# Fitting a minibinder to a HicB family nuclease

A tyrosine sits on one of the target's helices, with hydrophobic and acidic neighbours on either side and a set of β-strands nearby. The target is a nuclease of the RNase H fold, HicB family, and the designs compared here were variants of a 92-residue minibinder.

Target sequence: MTRTFTAIVHKKNDIYIAECPEIGTVSQGYTIEEAVANLQEATELYLEEFPTQQSFRPILTTFEIAVHA

Starting binder: MSAEELVKLFIEKLEKNDAFRSLPEEVKEEFYEVLREALEKYGEKGGFMEIAKDVLLFTFRVVAYDVSDDPELAEELTRLGRRLIRLARENQ

The two are predicted to dock like this:
Amino acid sequence: MTRTFTAIVHKKNDIYIAECPEIGTVSQGYTIEEAVANLQEATELYLEEFPTQQSFRPILTTFEIAVHA
Amino acid sequence: MSAEELVKLFIEKLEKNDAFRSLPEEVKEEFYEVLREALEKYGEKGGFMEIAKDVLLFTFRVVAYDVSDDPELAEELTRLGRRLIRLARENQ
């Protein structure tokens, strides 16, 4: 049985940062695939120490603000 | 032991660790701030593992944001985080 977690990836200079919002783990890599693989490893380490059965998949949405120009 | 004594022990372990010592001063100050905030949040309840959790999660952020291109440093910082968890577990 596997559990699915979310990876939110953004680029910072020449590297990718991957964050798991359900847990709060973070990692990086030179490719998206590497960053996500490292995030998986960090999240597995966290769950070994802090097992949890509950996670909620995040919902991505947007909102607007007025900005003065 | 108290949560305050646990945090003092964590600081001693951090300051003896070569990987931690090699970090920029700004990053080390963030570690100390994380410990202070976790103590304030959890200390009256004897939340040893909660304090260790906050430190571990911050360690992952340091590995991700501040030690890119140094896998040996990243590995040693991760090992340090695991030691702090064990220390918290052994003393709760």

All structures and outcomes below came from computation, and none was measured in an experiment. Each round made one substitution in the incumbent, the best-ranked binder up to that point.

## Round 1: p.Leu57Phe

The starting binder could not be placed reliably on the target, so the contacts of its Leu57, in helix 4, were unknown. Basically, p.Leu57Phe pushed predicted binding downward. The variant could not be placed either. Phenylalanine is also hydrophobic, so size or shape may have been the problem.

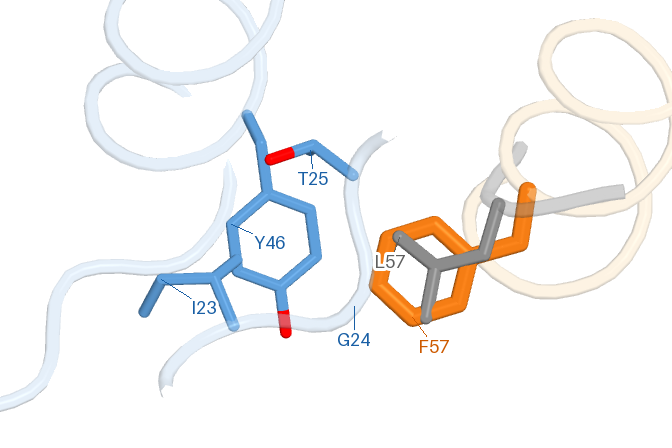
Close-up of p.Leu57Phe, with the old side chain gray, the new one orange, and target Ile23, Gly24, Thr25 and Tyr46 blue. Dashes in these pictures mark polar contacts in a single prediction; the discussion ignores those that don't recur across predictions.

## Round 2: p.Met49Phe

Binder Met49, also in helix 4 and without known partners, traded a flexible chain for a rigid ring. The predicted binding call was weaker than the incumbent. The docking remained uncertain, leaving no contacts to explain the loss.

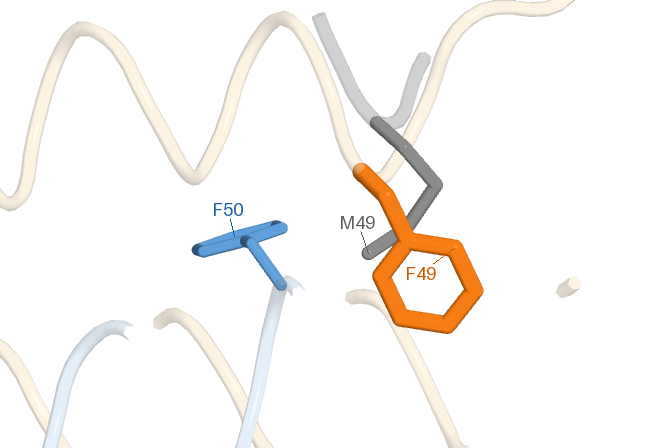
Close-up of p.Met49Phe with target Phe50.

## Round 3: p.Arg61Leu

This substitution removed a positive charge from binder helix 4, at a position whose contacts were undefined. Checked in silico, it looked like a downgrade. No dependable complex emerged, although the arginine's charge or hydrogen bonding may have been missed.

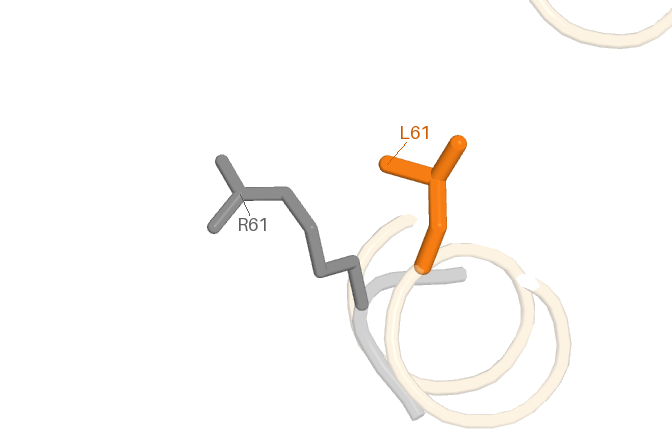
Close-up of p.Arg61Leu, the old binder laid onto the new pose, with no target residue near enough to draw.

## Round 4: p.Leu57Tyr

Binder Leu57, its partners still unassigned, became tyrosine, an aromatic residue with a hydroxyl group. This moved predicted binding downward, and the placement stayed unresolved. Taken with phenylalanine, the result suggested that a large ring suited this position poorly.

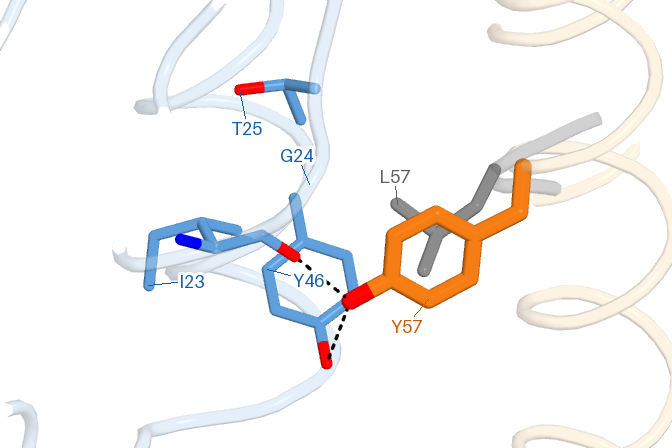
Close-up of p.Leu57Tyr with target Ile23, Gly24, Thr25 and Tyr46.

## Round 5: p.Phe60Pro

Proline replaced Phe60 in binder helix 4, where the ring's contacts could not be read. Modelled binding weakened relative to the incumbent, and no trustworthy arrangement appeared. Losing the ring may have mattered, and proline, which lacks a backbone amide hydrogen, may also have disturbed the helix.

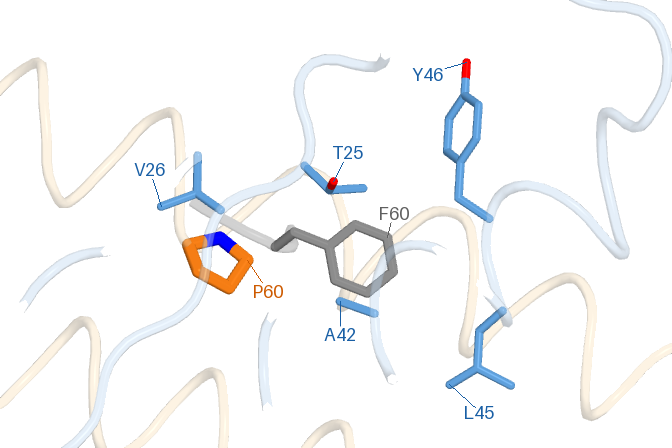
Close-up of p.Phe60Pro with target Thr25, Val26, Ala42, Leu45 and Tyr46.

## Round 6: p.Arg61Tyr

Binder Arg61, with no established partner, became tyrosine, which is neutral but can form hydrogen bonds. In silico, this looked like a downgrade, again without a settled complex. Both replacements at this position had removed the charge, a plausible common cause.

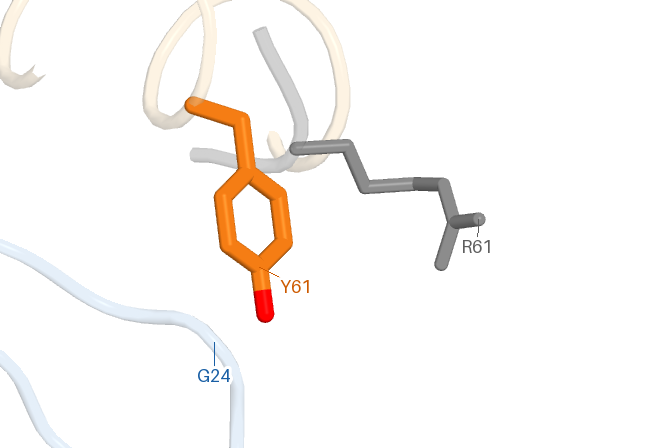
Close-up of p.Arg61Tyr with target Gly24, the old binder laid onto the new pose.

## Round 7: p.Ile85Leu

Ile85, in binder helix 5 and with unknown contacts, gave way to its isomer leucine. Basically, the swap lowered predicted binding. The variant's position was uncertain too, but because only the branching had changed, side-chain shape probably mattered.

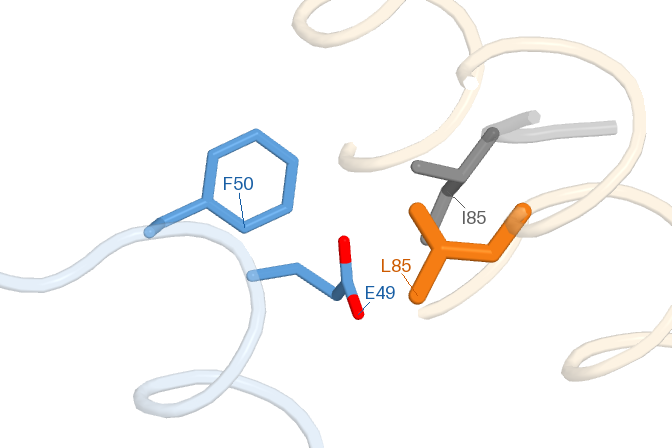
Close-up of p.Ile85Leu with target Glu49 and Phe50.

## Round 8: p.Ile85Lys

The same binder isoleucine became a long, positively charged lysine. The computed call was weaker binding than the incumbent. No contacts could be assigned, though a flexible, charged chain may have been a poor stand-in for a compact hydrophobic one.

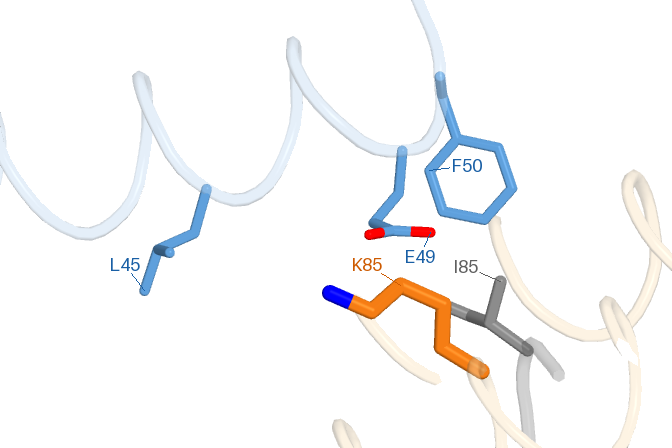
Close-up of p.Ile85Lys with target Leu45, Glu49 and Phe50.

## Round 9: p.Tyr65Leu

Tyr65, late in binder helix 4 and without defined partners, lost both its ring and its hydroxyl. Checked computationally, the variant looked like a poorer binder. Its docking was unreliable, so the effects of those losses could not be separated.

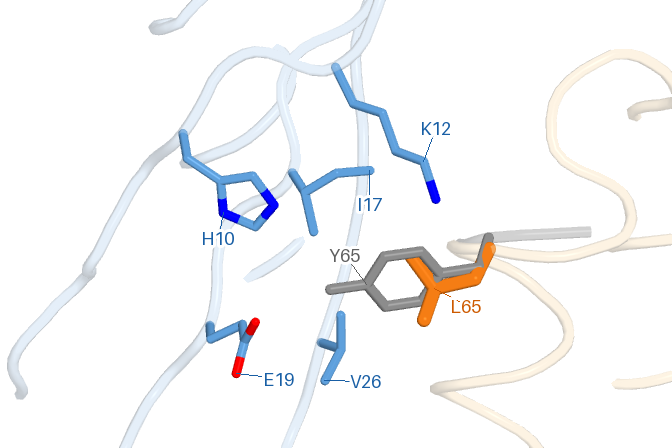
Close-up of p.Tyr65Leu with target His10, Lys12, Ile17, Glu19 and Val26.

## Round 10: p.Ile85Met

Binder Ile85, its contacts still unknown, became methionine, which is hydrophobic but unbranched. Predicted binding went down, and the complex stayed ill-defined. As with leucine, hydrophobicity alone seemed insufficient to replace isoleucine.

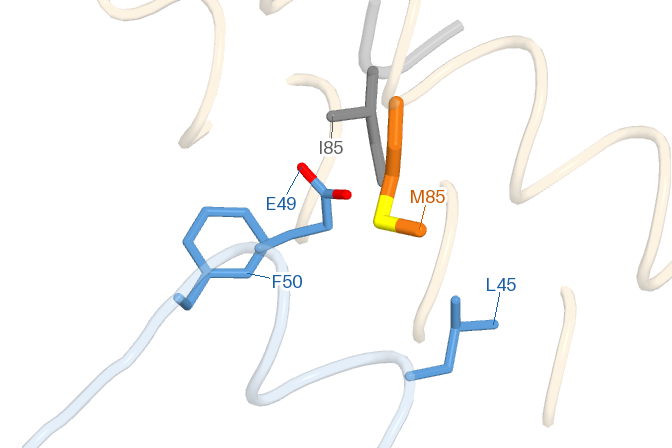
Close-up of p.Ile85Met with target Leu45, Glu49 and Phe50.

## Round 11: p.Ser68Lys

Ser68 lay in the binder loop after helix 4, with no assignable contacts. The predicted binding call for p.Ser68Lys was an improvement, and the variant became the incumbent. The binder now docked with confidence, yet Lys68 only grazed target Asp14. Attraction between opposite charges may have helped, but so marginal a contact did not fully explain the gain.

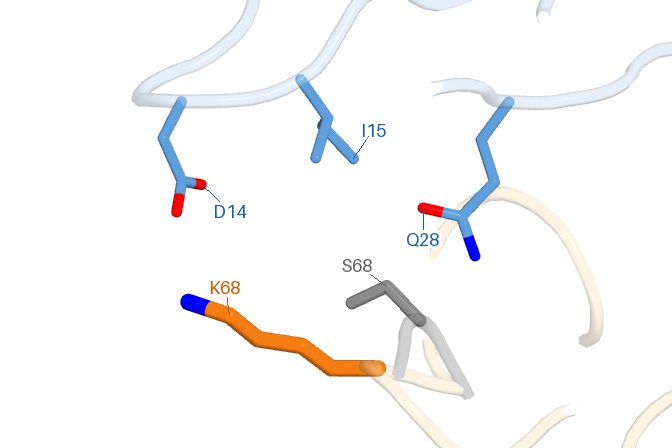
Close-up of p.Ser68Lys with target Asp14, Ile15 and Gln28.

## Round 12: p.Leu57Val

In the new incumbent, binder Leu57 rested against target Gly24, Thr25 and Tyr46. Checked in silico, p.Leu57Val looked like a severe downgrade, and the reliable docking was lost. Valine is shorter and less favourable in helices, and may have failed to span the target's strand and helix. Since larger rings had also lost, this position appeared to need leucine's particular size and shape.

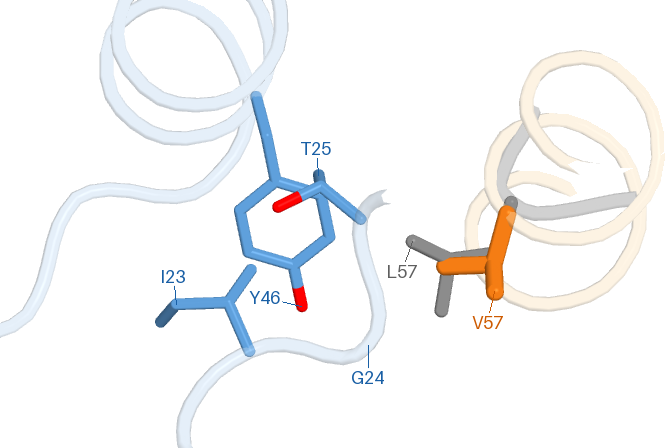
Close-up of p.Leu57Val with target Ile23, Gly24, Thr25 and Tyr46.

## Round 13: p.Lys53Arg

Lys53, in binder helix 4, lay against target Tyr46 and Phe50. Basically, p.Lys53Arg pushed predicted binding sharply upward, and it was carried forward. Arg53 kept the same partners and the same charge. Its flat guanidinium group probably suited those aromatic rings better than lysine's small ammonium group, since it can combine stacking with cation–π attraction.

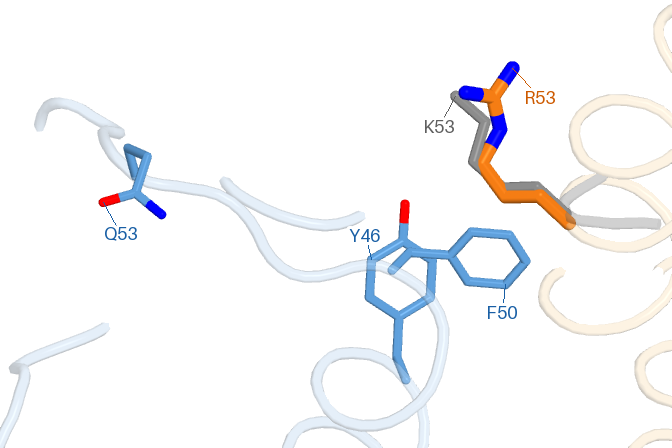
Close-up of p.Lys53Arg with target Tyr46, Phe50 and Gln53.

## Round 14: p.Leu56Phe

Binder Leu56, a turn further along helix 4, contacted target Leu45 and Tyr46. With p.Leu56Phe, modelled binding improved relative to the incumbent, and the substitution was kept.

Phe56 leaned on target Tyr46 but no longer on Leu45. Elsewhere, binder Leu57 reached target Ile23, binder Arg61 formed a salt bridge with target Glu19, and binder Ala64 gained a backbone hydrogen bond to target Gln28. The benefit may therefore have come from reseating the whole helix.

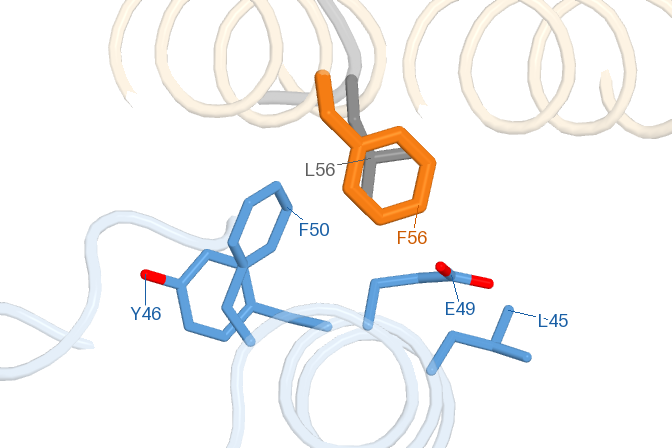
Close-up of p.Leu56Phe with target Leu45, Tyr46, Glu49 and Phe50.

## Round 15: p.Arg82Lys

Arg82, in binder helix 5, formed salt bridges with target Glu48 and Glu49. Checked in silico, p.Arg82Lys looked like a wash, and the incumbent stayed. Lys82 lost the bridges and merely brushed target Leu45. Perhaps the bridges added little, as is common when water competes for them, or a nearby positive charge was enough.

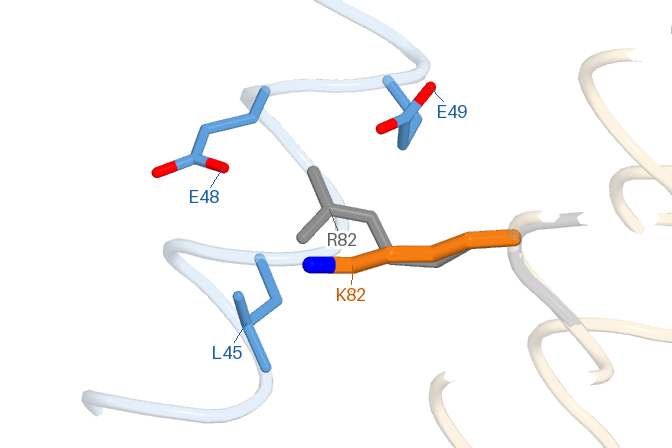
Close-up of p.Arg82Lys with target Leu45, Glu48 and Glu49.

## Round 16: p.Phe60Ile

Binder Phe60 pressed against target Thr25 and Ala42. Replacing it with isoleucine drove predicted binding steeply downward.

Ile60 made only glancing contact with target Thr25, Val26, Ala42 and Tyr46. Binder Arg61 lost its salt bridge to target Glu19, binder Val63 lost its backbone hydrogen bond to target Gln28, and binder Tyr65 shifted its packing from target Lys12 to Val26. The ring, absent in the proline variant too, probably filled the space between strand and helix and steadied the neighbouring contacts.

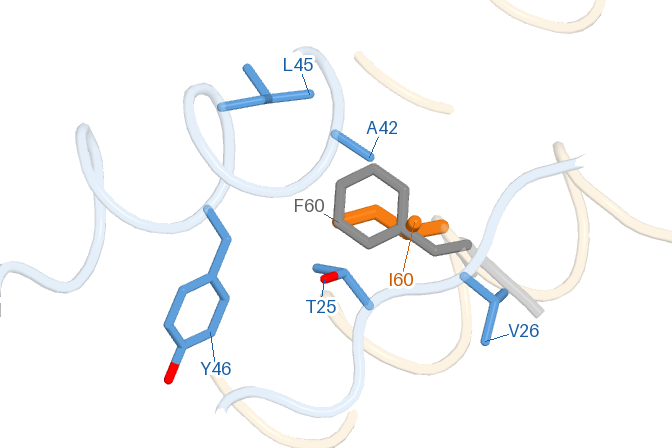
Close-up of p.Phe60Ile with target Thr25, Val26, Ala42, Leu45 and Tyr46.

## Round 17: p.Ala52Glu

Ala52, in binder helix 4, was just within reach of target Phe50. The predicted binding call for p.Ala52Glu was far weaker than the incumbent, and the variant could no longer be placed reliably. A larger, negative side chain may have crowded this spot or been repelled by the target's nearby glutamates.

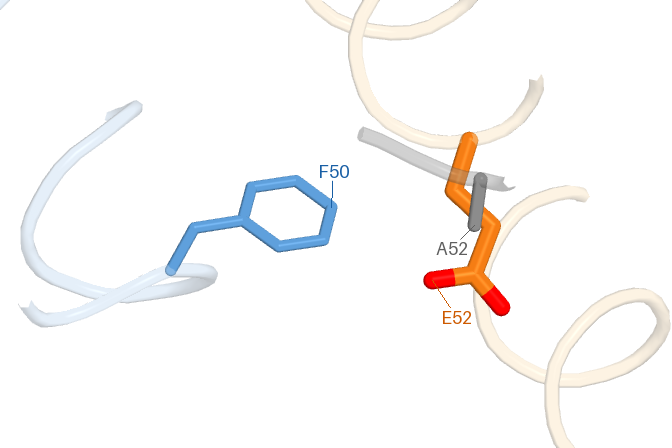
Close-up of p.Ala52Glu with target Phe50.

## Round 18: p.Ile85Tyr

Binder Ile85 nestled against target Glu49 and Phe50. In silico, p.Ile85Tyr looked like a large downgrade.

Tyr85 retained that packing and added a hydrogen bond to the backbone of target Glu49, a residue that binder Phe56 now touched as well. However, binder Leu57 lost target Ile23, and binder Ala64 lost its backbone hydrogen bond to target Gln28. The bulky ring may have shifted the binder, consistent with every replacement here fitting less well than isoleucine.

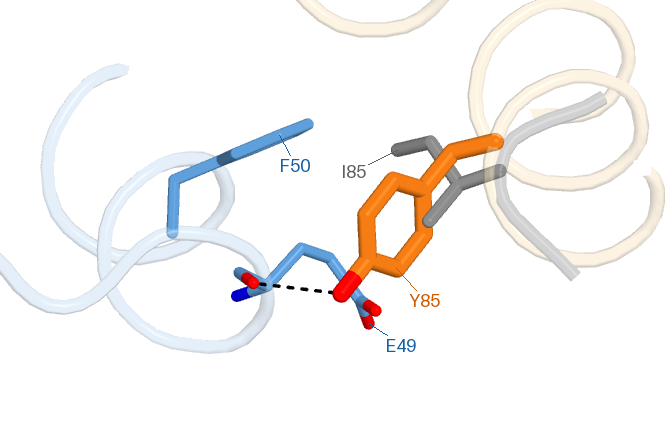
Close-up of p.Ile85Tyr with target Glu49 and Phe50.

## Round 19: p.Arg53Met

Binder Arg53, which lay against target Tyr46 and Phe50, became a long but uncharged methionine. Basically, this sent predicted binding far downward, and no dependable complex remained. Alongside the lysine comparison, the result suggested that these rings favoured a cation, especially a flat one.

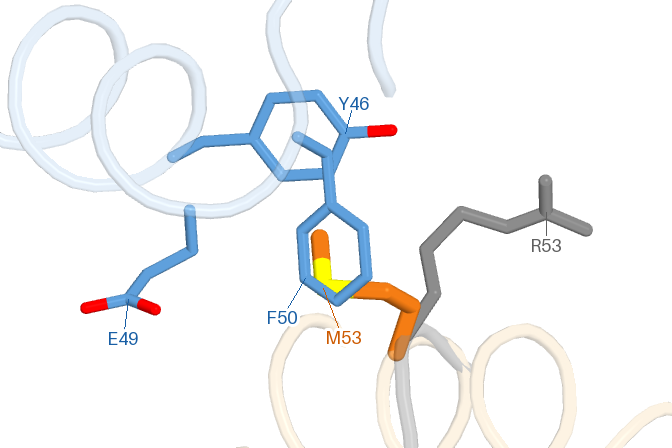
Close-up of p.Arg53Met with target Tyr46, Glu49 and Phe50, the variant laid onto the earlier design's pose.

## The best-ranked design

The final incumbent carried p.Lys53Arg + p.Leu56Phe + p.Ser68Lys. It ranked far above the start, and its interface was predicted with confidence.

Final binder: MSAEELVKLFIEKLEKNDAFRSLPEEVKEEFYEVLREALEKYGEKGGFMEIARDVFLFTFRVVAYDVKDDPELAEELTRLGRRLIRLARENQ

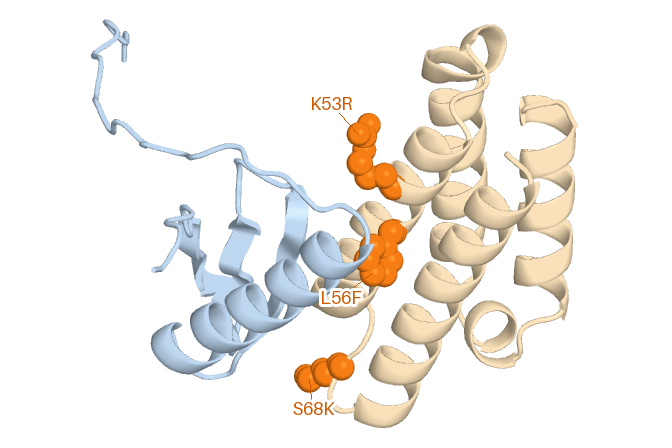
The whole final complex, with the target pale blue, the binder pale orange, and side chains that differ from the start as orange spheres.

## What this target wants from a binder

The predictions favoured an interface carried by binder helix 4, with Arg53, Phe56 and Leu57 gathered around target Tyr46. In the binder, position 53 did best with arginine, 56 with an aromatic ring, and 57 with leucine. Position 60 preferred phenylalanine against target Thr25 and Ala42, while Met49 helped cover target Phe50.

Polar contacts extended the modelled interface. Binder Arg61 and Tyr65 engaged target Glu19 through a salt bridge and a hydrogen bond, respectively. Binder Val63, Ala64 and Val67 made backbone hydrogen bonds to target Gln28, and binder Asp69 hydrogen-bonded to target Tyr30, although these positions were never varied. Lysine was preferred to serine at binder position 68, for unclear reasons.

On binder helix 5, the predictions favoured compact, branched Ile85 against target Glu49 and Phe50. Binder Arg82 and Arg89 paired with glutamates on the target's helix, though lysine served about equally at 82.

The binder substitutions to avoid, by these predictions, were those that shrank 57 or 60, put rings at 49, 57 or 85, neutralised 53 or 61, exchanged Tyr65 for leucine, or placed glutamate at 52. Even close hydrophobic relatives of isoleucine were disfavoured at 85.